How can a small helical binder grip a surface that mixes greasy aromatic rings with charges of both signs? This is the problem posed by a largely helical site on the target, a DUF4254 domain-containing protein. Covering nonpolar groups generally helps, while taking water from a charged group carries a cost that a partner must repay.

Target sequence: MTSKGIGDVRRVLGQPQSWIDQHFARPAPDLPDSGGDPLVDFLSYQIRRWESEVATESREYSQGPGGAAFLRWALNIRRQCNALRLVLAQYAEARAADAPETLVLREQLDHLATAFNSHPDWRATWD

Starting binder, 63 residues: MDEDERFEREFSEAEERYNAAQDVLRDLLKSGDSSKDVLRVLAILFQILEIQRGLFRDFFRSR

Backbone model:
């Protein structure tokens, strides 16, 4: 069984730039209830951290030197956070339904968590 | 060397790596390649963005 979460990510990130710009204002999926899952807690925390910091930094940096580079960077962060929210939502739904794809989706979250392996709360093993 | 010029060079180099990885992702999606490779490229994209953030923060502090 290939991942349903990866299909959603492919749809978002595989679009041309003009489509991505049009969907920049679209609401991101809600972060799921972790249900006590430390991997979901970690990824949800990283998403919230990046989104909050980008919003704050945009208010401070966008008008100053390097502001155009910052805004391009901020757009890319928002795209990646949206993609990760989609993968988390798929996992949470599968887990709540005790669906057969739950283990494959959890493995995919494990792979994605390595993106944040410089953070002090990162773990090599997530239970 | 001017600190602005250093920032622009290093930030642009990371952005080029990001764009190259995004192109790899697009090609993997187009060809229908394995989901594991797609996920690895997604993780790399985040790591490059983290590098760019560090560069921007260092640039802003130095001003």
């Amino acid at each position: 069984m290939t991942s349903k979460g990866i299909g959603d990510v492919r749809r978002v990130l595989g679009q041309p730039q003009s489509w991505i710009d049009q969907h920049f204002a679209r609401p991101a999926p809600d972060l799921p209830d972790s249900g006590g899952d430390p991997l979901v807690d970690f990824l949800s925390y990283q998403i919230r951290r990046w989104e909050s910091e980008v919003a704050t930094e945009s208010r401070e940096y966008s008008q100053g030197p390097g502001g155009a580079a910052f805004l391009r960077w901020a757009l890319n962060i928002r795209r990646q956070c949206n993609a990760l929210r989609l993968v988390l939502a798929q996992y949470a739904e599968a887990r709540a339904a005790d669906a057969p794809e739950t283990l494959v989706l959890r493995e995919q979250l494990d792979h994605l968590a390595t993106a944040f392996n410089s953070h002090p709360d990162w773990r090599a093993t997530w239970d | 060397m001017d600190e602005d010029e250093r920032f622009e060079r290093e930030f642009s180099e990371a952005e080029e790596r990001y764009n190259a990885a995004q192109d790899v992702l697009r090609d993997l999606l187009k060809s229908g390649d394995s989901s594991k490779d797609v996920l690895r490229v997604l993780a790399i994209l985040f790591q490059i963005l983290e590098i760019q953030r560090g560069l921007f923060r260092d640039f802003f502090r130095s001003r």

All structures and effects on binding here are computed predictions, not measurements. Substitutions are always in the binder, and each design is made from and compared with the current lead, initially the starting binder.

Problem: Binder Glu15 forms a salt bridge with target Arg72, binder Arg57 pairs with target Glu53 and Glu57, and binder Lys36 has no steady partner. True or false: E15P/K36L/R57Y would impair recognition?

Solution: True, predicted recognition is greatly impaired, and the lead stands. No reliable bound arrangement emerges. Removing paired charges and putting proline in a helix are both plausible causes.

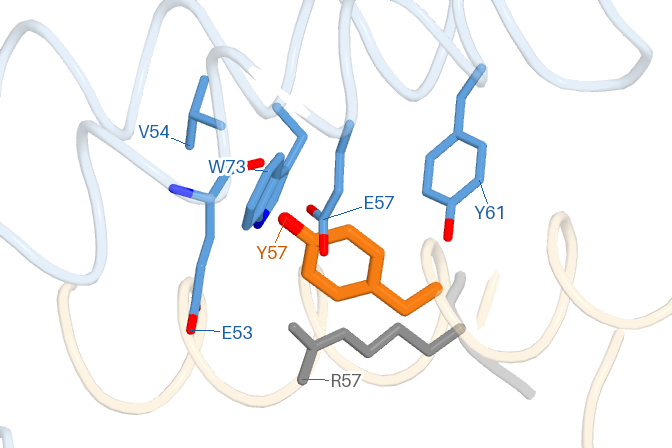
R57Y laid onto the earlier pose near target Glu53 and Glu57, with the old side chain gray, the new one orange and target residues blue. Only one of the repeated predictions is pictured each time, with dashes for its possible hydrogen bonds; some don't hold up in repeat predictions, and the text doesn't count them.

Problem: Binder Glu50 pairs with target Arg49 and rests against target Trp50. What does E50Q do to affinity?

Solution: It raises predicted affinity, and this design becomes the lead. Gln50 keeps the tryptophan contact without the salt bridge. The binder shifts, bringing its Gln22 against target Arg79 while giving up some contact with target Thr114 and Ala115. A neutral amide may be cheaper than a charge to bury beside the ring.

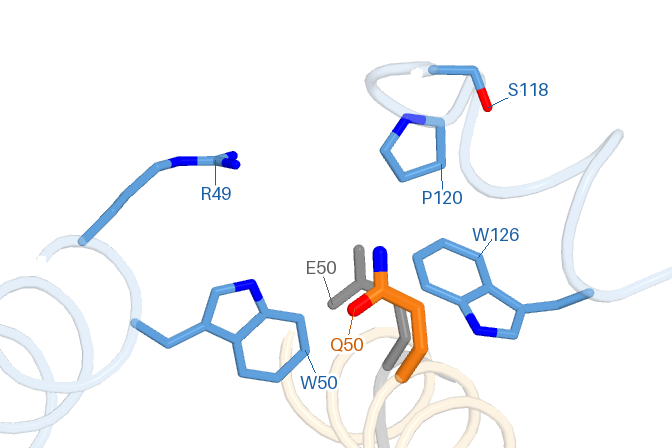
E50Q with target Arg49 and Trp50.

Problem: Binder Tyr18 touches target Asn76 and Gln80, binder Gln50 meets target Trp50, and binder Arg53 bridges to target Glu53 and Glu57 beside Trp73. What is the net effect of Y18H/Q50L/R53W?

Solution: A net loss in predicted binding, so the lead is kept. His18 and Leu50 retain similar partners. Trp53 lies against the target's tryptophans and glutamates but cannot form salt bridges, which may account for the loss.

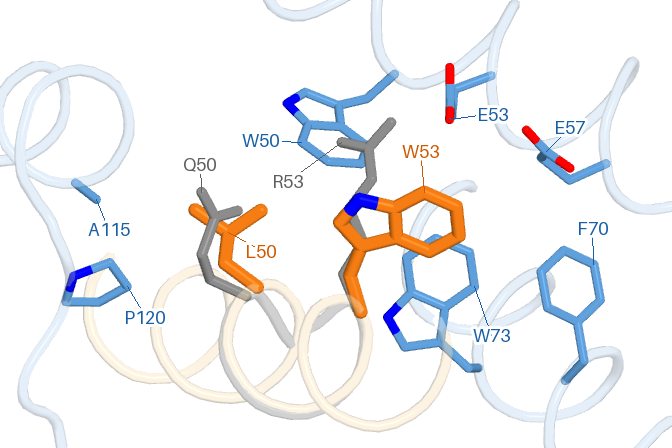
R53W and Q50L near target Trp50, Glu53, Glu57 and Trp73, with the old binder laid onto the new pose.

Problem: Binder Tyr18 hydrogen-bonds to target Gln80, and binder Leu49 nestles among target Asn76, Ile77 and Gln80. Up, down or flat: binding after Y18L/L49P?

Solution: Far down in the prediction, and neither substitution is kept. Leu18 only grazes target Asn76 and Gln80, while Pro49 touches target Trp73 and Ile77. The lost hydrogen bond and proline's strain on the second helix could both contribute.

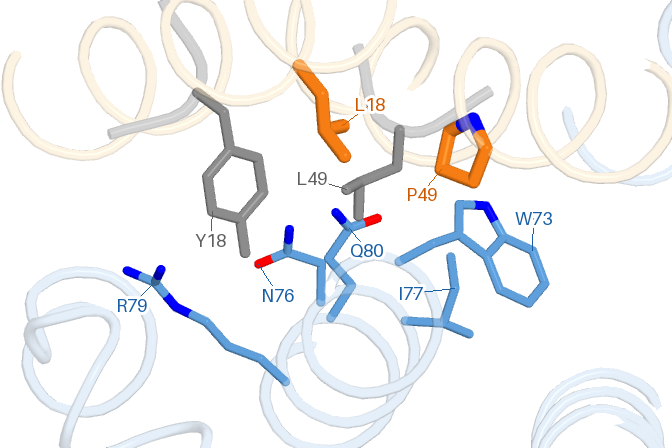
L49P and Y18L with target Trp73, Asn76, Ile77 and Gln80.

Problem: Binder Phe60 leans on target Tyr61. Is there any binding penalty from F60H?

Solution: Essentially none is predicted, and no bonus either, so the lead is unchanged. His60 keeps the tyrosine contact and adds a hydrogen bond to the backbone of target Pro65. Either ring seems adequate here.

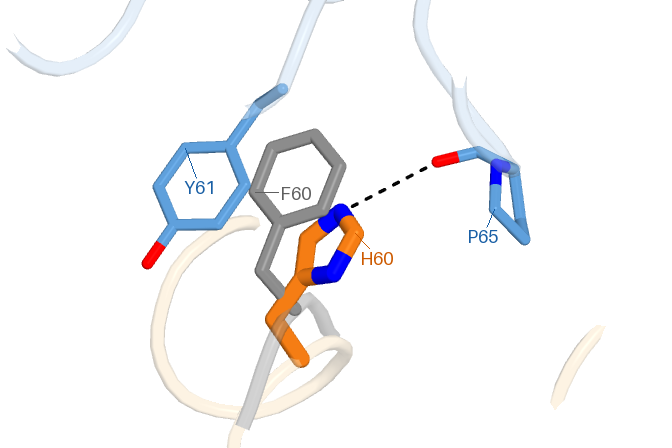
F60H near target Tyr61 and Pro65, with the old binder laid onto the new pose.

Problem: Binder Leu42 touches target Ala83, binder Leu49 sits by target Asn76, Ile77 and Gln80, and binder Gly54 skims target Trp122. Does L42M/L49F/G54A strengthen the binder's hold?

Solution: No, predicted binding weakens, and the lead stays. Met42 reaches target Leu84 and Phe49 reaches target Trp50, but hydrogen bonds vanish between position 49's backbone and target Trp73, and between binder Tyr18 and target Gln80. The bulkier ring may disturb the fit, though it is not tested alone.

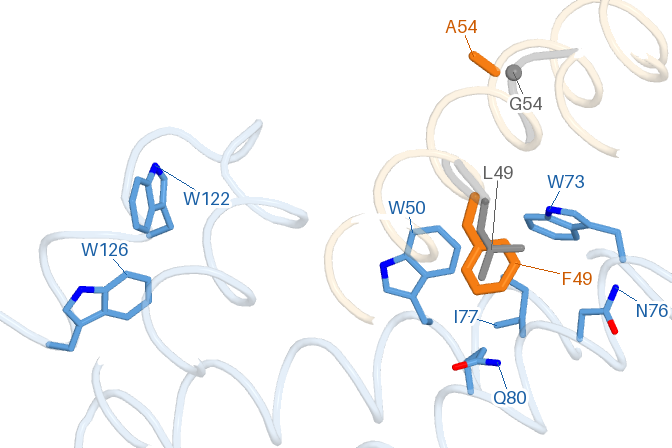
L49F and G54A with target Trp50, Trp73, Gln80 and Trp122.

Problem: Binder Gln22 meets target Arg79 and Gln80, binder Phe56 covers target Ala69, Phe70 and Trp73, and binder Phe60 touches target Tyr61. True or false: Q22D/F56I/F60H would impair recognition?

Solution: False, predicted recognition improves, and all three are carried forward. In a shifted pose, Asp22 forms a salt bridge with target Arg79, and Ile56 fits among target Tyr61, Phe70 and Trp73. Since F60H alone changes little, the new charge pair or the reshaped packing seems the likelier source.

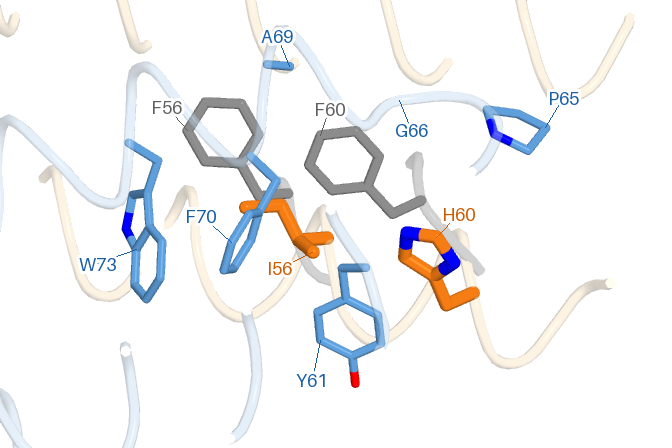
F56I and F60H with target Tyr61, Phe70 and Trp73.

Problem: Binder Leu39 contacts target Val87, Gln108, Leu109 and Leu112, while binder Phe46 lies among target Gln80, Cys81, Leu84 and Phe116. What does L39N/F46R do to affinity?

Solution: It sharply reduces predicted affinity, leaving the lead in place. The binder can no longer be placed with confidence. Polar and charged groups probably suit these mostly nonpolar surroundings poorly.

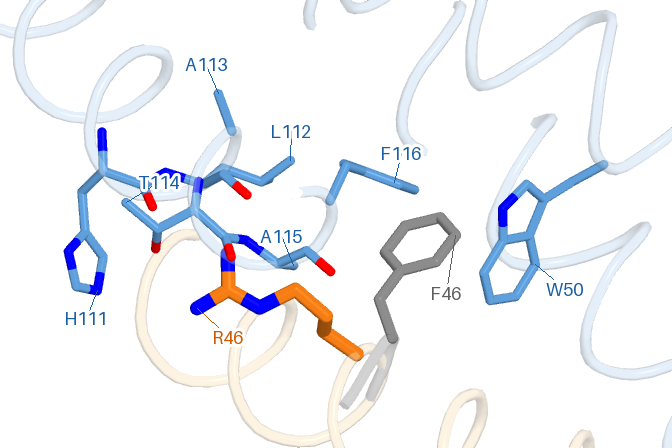
F46R laid onto the earlier pose near target Leu112, Ala115 and Phe116.

Problem: Binder Leu25, in the first helix, only brushes target Gln80. What is the net effect of L25I?

Solution: A net loss in predicted binding, so leucine stays. Ile25 has no steady partner, and the pose shifts. The contacts do not explain this result.

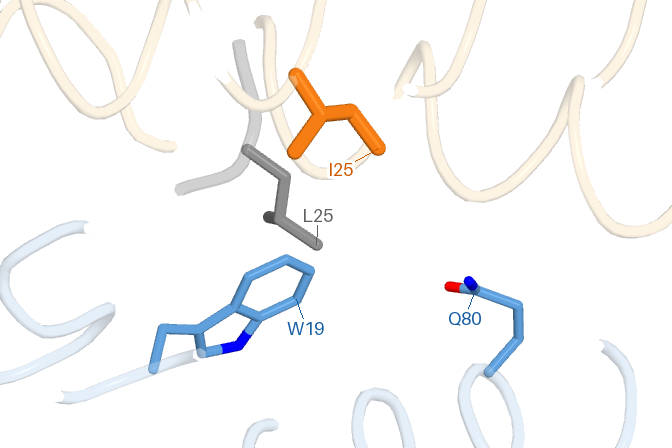
L25I with target Trp19 and Gln80.

Problem: Binder Gln52 rests on target Trp73, and binder Arg57 pairs with target Glu57. Up, down or flat: binding after Q52M/R57I?

Solution: Steeply down, as modelled, and the lead holds. Met52 hardly reaches the tryptophan, while Ile57 trades the salt bridge for contact with target Tyr61. The added nonpolar surface apparently cannot replace what the polar residues supply.

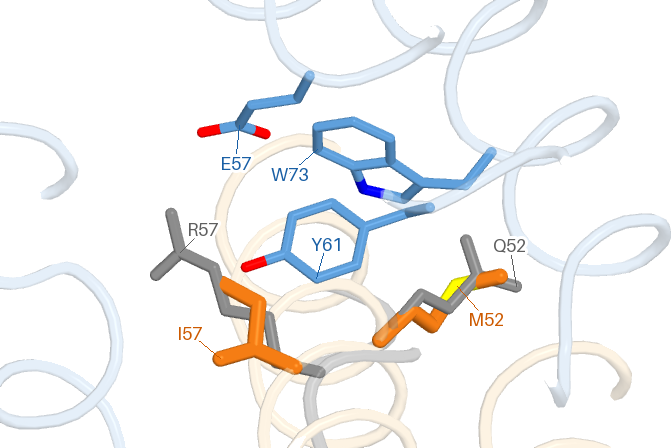
R57I and Q52M with target Glu57, Tyr61 and Trp73.

Problem: Binder Leu39 occupies the patch around target Leu112, binder Arg40 grazes target Gln108, and binder Leu49 contacts target Trp73, Asn76, Ile77 and Gln80. Is there any binding penalty from L39F/R40K/L49K?

Solution: Yes, a large predicted penalty, and the design is dropped. The pose shifts, with Phe39 in the same patch, Lys40 against target His111, and Lys49 among target Trp50, Trp73, Asn76 and Ile77. Burying an unpaired charge at position 49 is a likely cost, although the other substitutions may share the blame.

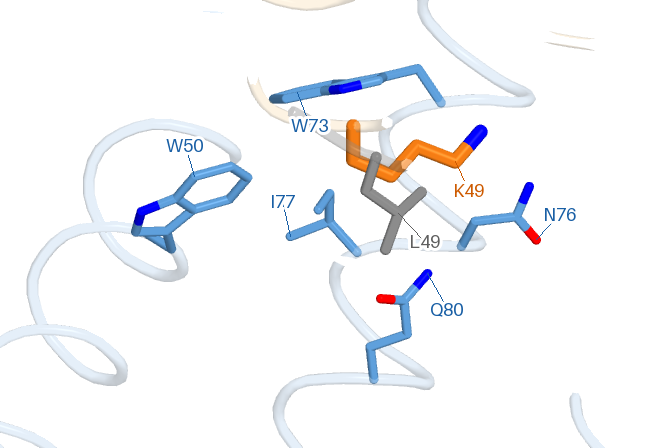
L49K with target Trp50, Trp73 and Ile77.

Problem: Binder Leu39 touches target Val87, Gln108, Leu109 and Leu112, binder Gln47 lacks a steady partner, and binder Arg63 meets target Pro65. Does L39A/Q47R/R63Q strengthen the binder's hold?

Solution: Yes, predicted binding strengthens, making this the lead. Ala39 still reaches target Gln108 and Leu112, and Gln63 stays on the proline. Arg47 hydrogen-bonds to the backbone and side chain of target Thr114 and lies against Ala115. Arginine's reach plausibly helps, but its share is not isolated.

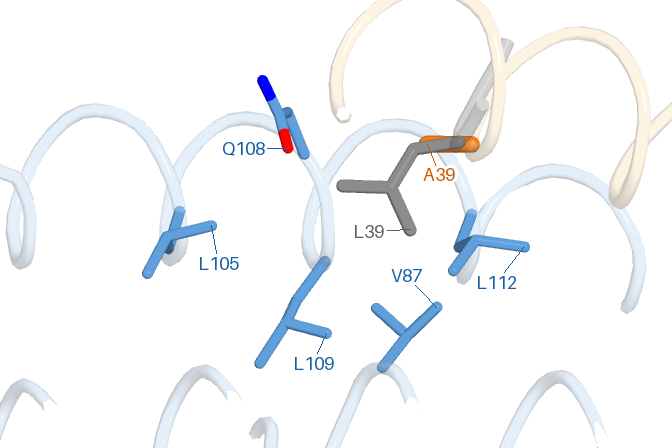
L39A with target Val87, Gln108, Leu109 and Leu112.

Problem: Binder Arg26 touches target Trp19, binder Ser35 skims target Gln90, Leu105 and Gln108, and binder Phe46 sits in the pocket by target Leu84 and Phe116. True or false: R26S/S35K/F46K would impair recognition?

Solution: True, predicted recognition suffers severely, and the lead is retained. No dependable pose is found. As with the design containing F46R, a charge in place of the phenyl ring is a reasonable suspect.

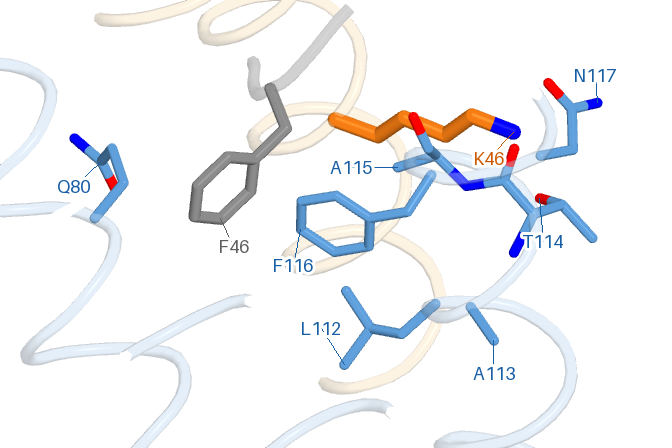
F46K laid onto the earlier pose near target Gln80, Ala115 and Phe116.

Problem: Binder Leu42 contacts target Gln80, Ala83 and Leu112, and binder Ala43 also touches that leucine. What does L42R/A43V do to affinity?

Solution: It raises predicted affinity, and both substitutions join the lead. Arg42 stays against target Leu112, while Val43 spans target Leu112 and Ala115. Binder Ala39 and Phe46 gain contact with target His111 and Ala115, respectively. Closer packing along this target helix may outweigh the hydrogen bond lost between binder Asp22 and target Gln80.

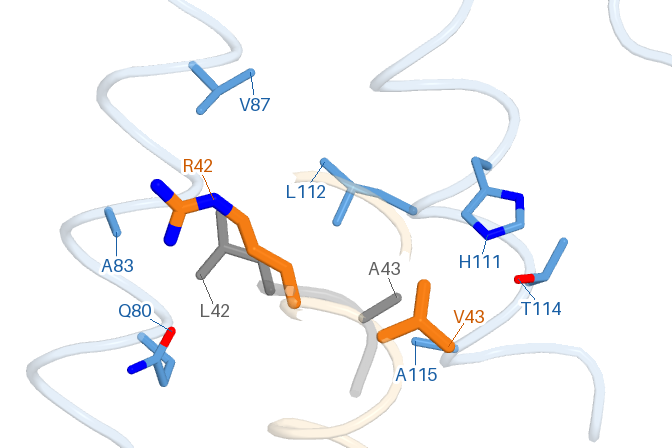
L42R and A43V with target His111, Leu112 and Ala115.

Problem: Binder Ser35 touches target Gln108. Binder Arg53 pairs with target Glu53 and Glu57 and lies on Trp73, close to the like charge of target Arg49. What is the net effect of S35K/R53K?

Solution: Almost no net effect is predicted, and the lead remains. Lys35 adds contact with target Val104 and Leu105. Lys53 avoids target Arg49 and keeps the bridge to Glu53, but target Glu57 loses its salt bridges to the binder. Gains and losses may cancel.

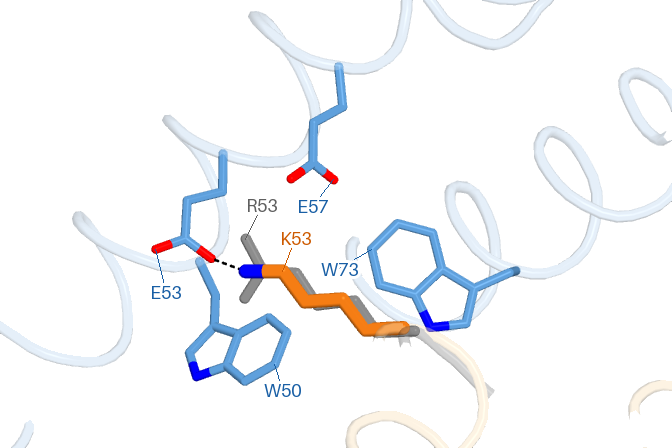
R53K with target Trp50, Glu53, Glu57 and Trp73.

Problem: Binder Ser35 and Arg53 have the same partners as before, and binder Phe59 rests on Pro65 in a target loop. Up, down or flat: binding after S35K/R53K/F59L?

Solution: Predicted binding is far down, and the lead is unchanged. There is no trustworthy pose to inspect. Because S35K/R53K is about neutral, the drop points to F59L, at least alongside those lysines. An aromatic face may cover the proline ring better than leucine can.

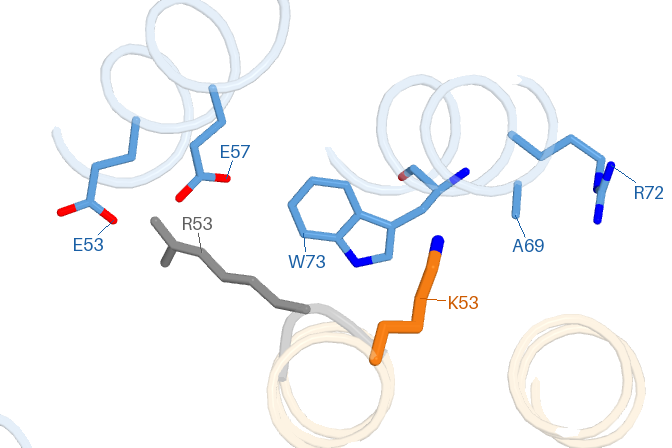
R53K laid onto the earlier pose near target Glu53, Glu57 and Trp73.

Problem: Binder Ser35 meets target Gln108, binder Leu45 leans on target Gln80, and binder Arg53 bridges target Glu53 and Glu57. Is there any binding penalty from S35K/L45M/R53Q?

Solution: Yes, a heavy predicted penalty, and none of these is kept. The binder adopts a different pose, with Lys35 by target Gln90 and Glu101, Met45 lacking steady contact, and Gln53 hydrogen-bonded to target Gln80. Losing the positive charge at position 53 may release the binder from the glutamates, though L45M could also matter.

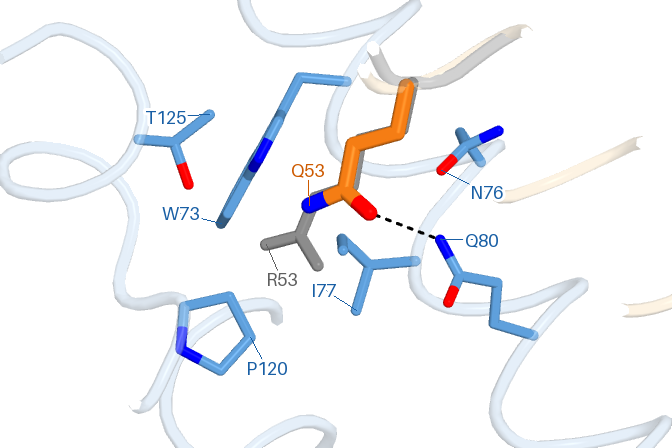
R53Q near target Trp73, Asn76 and Gln80, with the old binder laid onto the new pose.

The best design overall carries Q22D/L39A/L42R/A43V/Q47R/E50Q/F56I/F60H/R63Q. It is predicted to bind far better than the starting binder, with a confidently modelled interface.

Final sequence: MDEDERFEREFSEAEERYNAADDVLRDLLKSGDSSKDVARVRVILFRILQIQRGLIRDFHRSQ

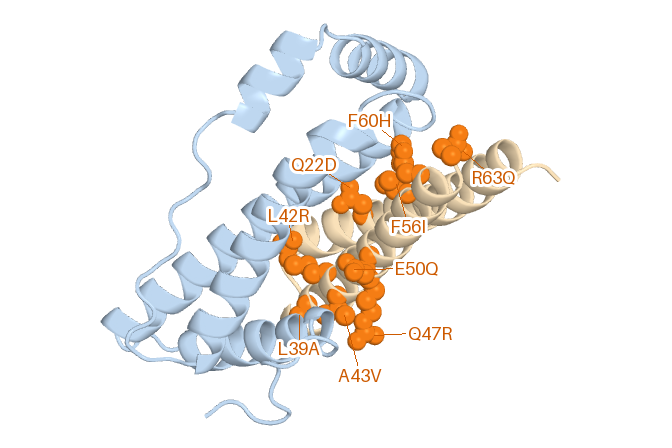
The whole final complex, with the target pale blue, the binder pale orange and side chains that differ from the start as orange spheres.

What does this target want from a binder? The predictions favor a nonpolar center on the binder's second helix: Phe46 against target Leu84, Ala115 and Phe116, and Leu49 among target Trp50, Trp73 and Ile77. Beside them, neutral Gln50 is preferred to glutamate, the only gain traced to a single substitution. Most other preferences are inferred from grouped changes.

Toward one end, the predictions favor positive side chains at binder positions 53 and 57 facing target Glu53 and Glu57, with binder Gln52 and Ile56 on target Trp73 and an aromatic Phe59 on target Pro65. Toward the other, they favor compact binder Ala39 and Val43, accept Arg42, and suit a long hydrogen-bond donor at position 47 reaching target Thr114. On the binder's first helix, Glu15 and Tyr18 supply polar partners for target Arg72 and Gln80.

The predictions argue against proline in either helix, charge at binder positions 46 or 49, extra bulk at 49, isoleucine at 25, and stripping the positive charges that face the target's glutamates.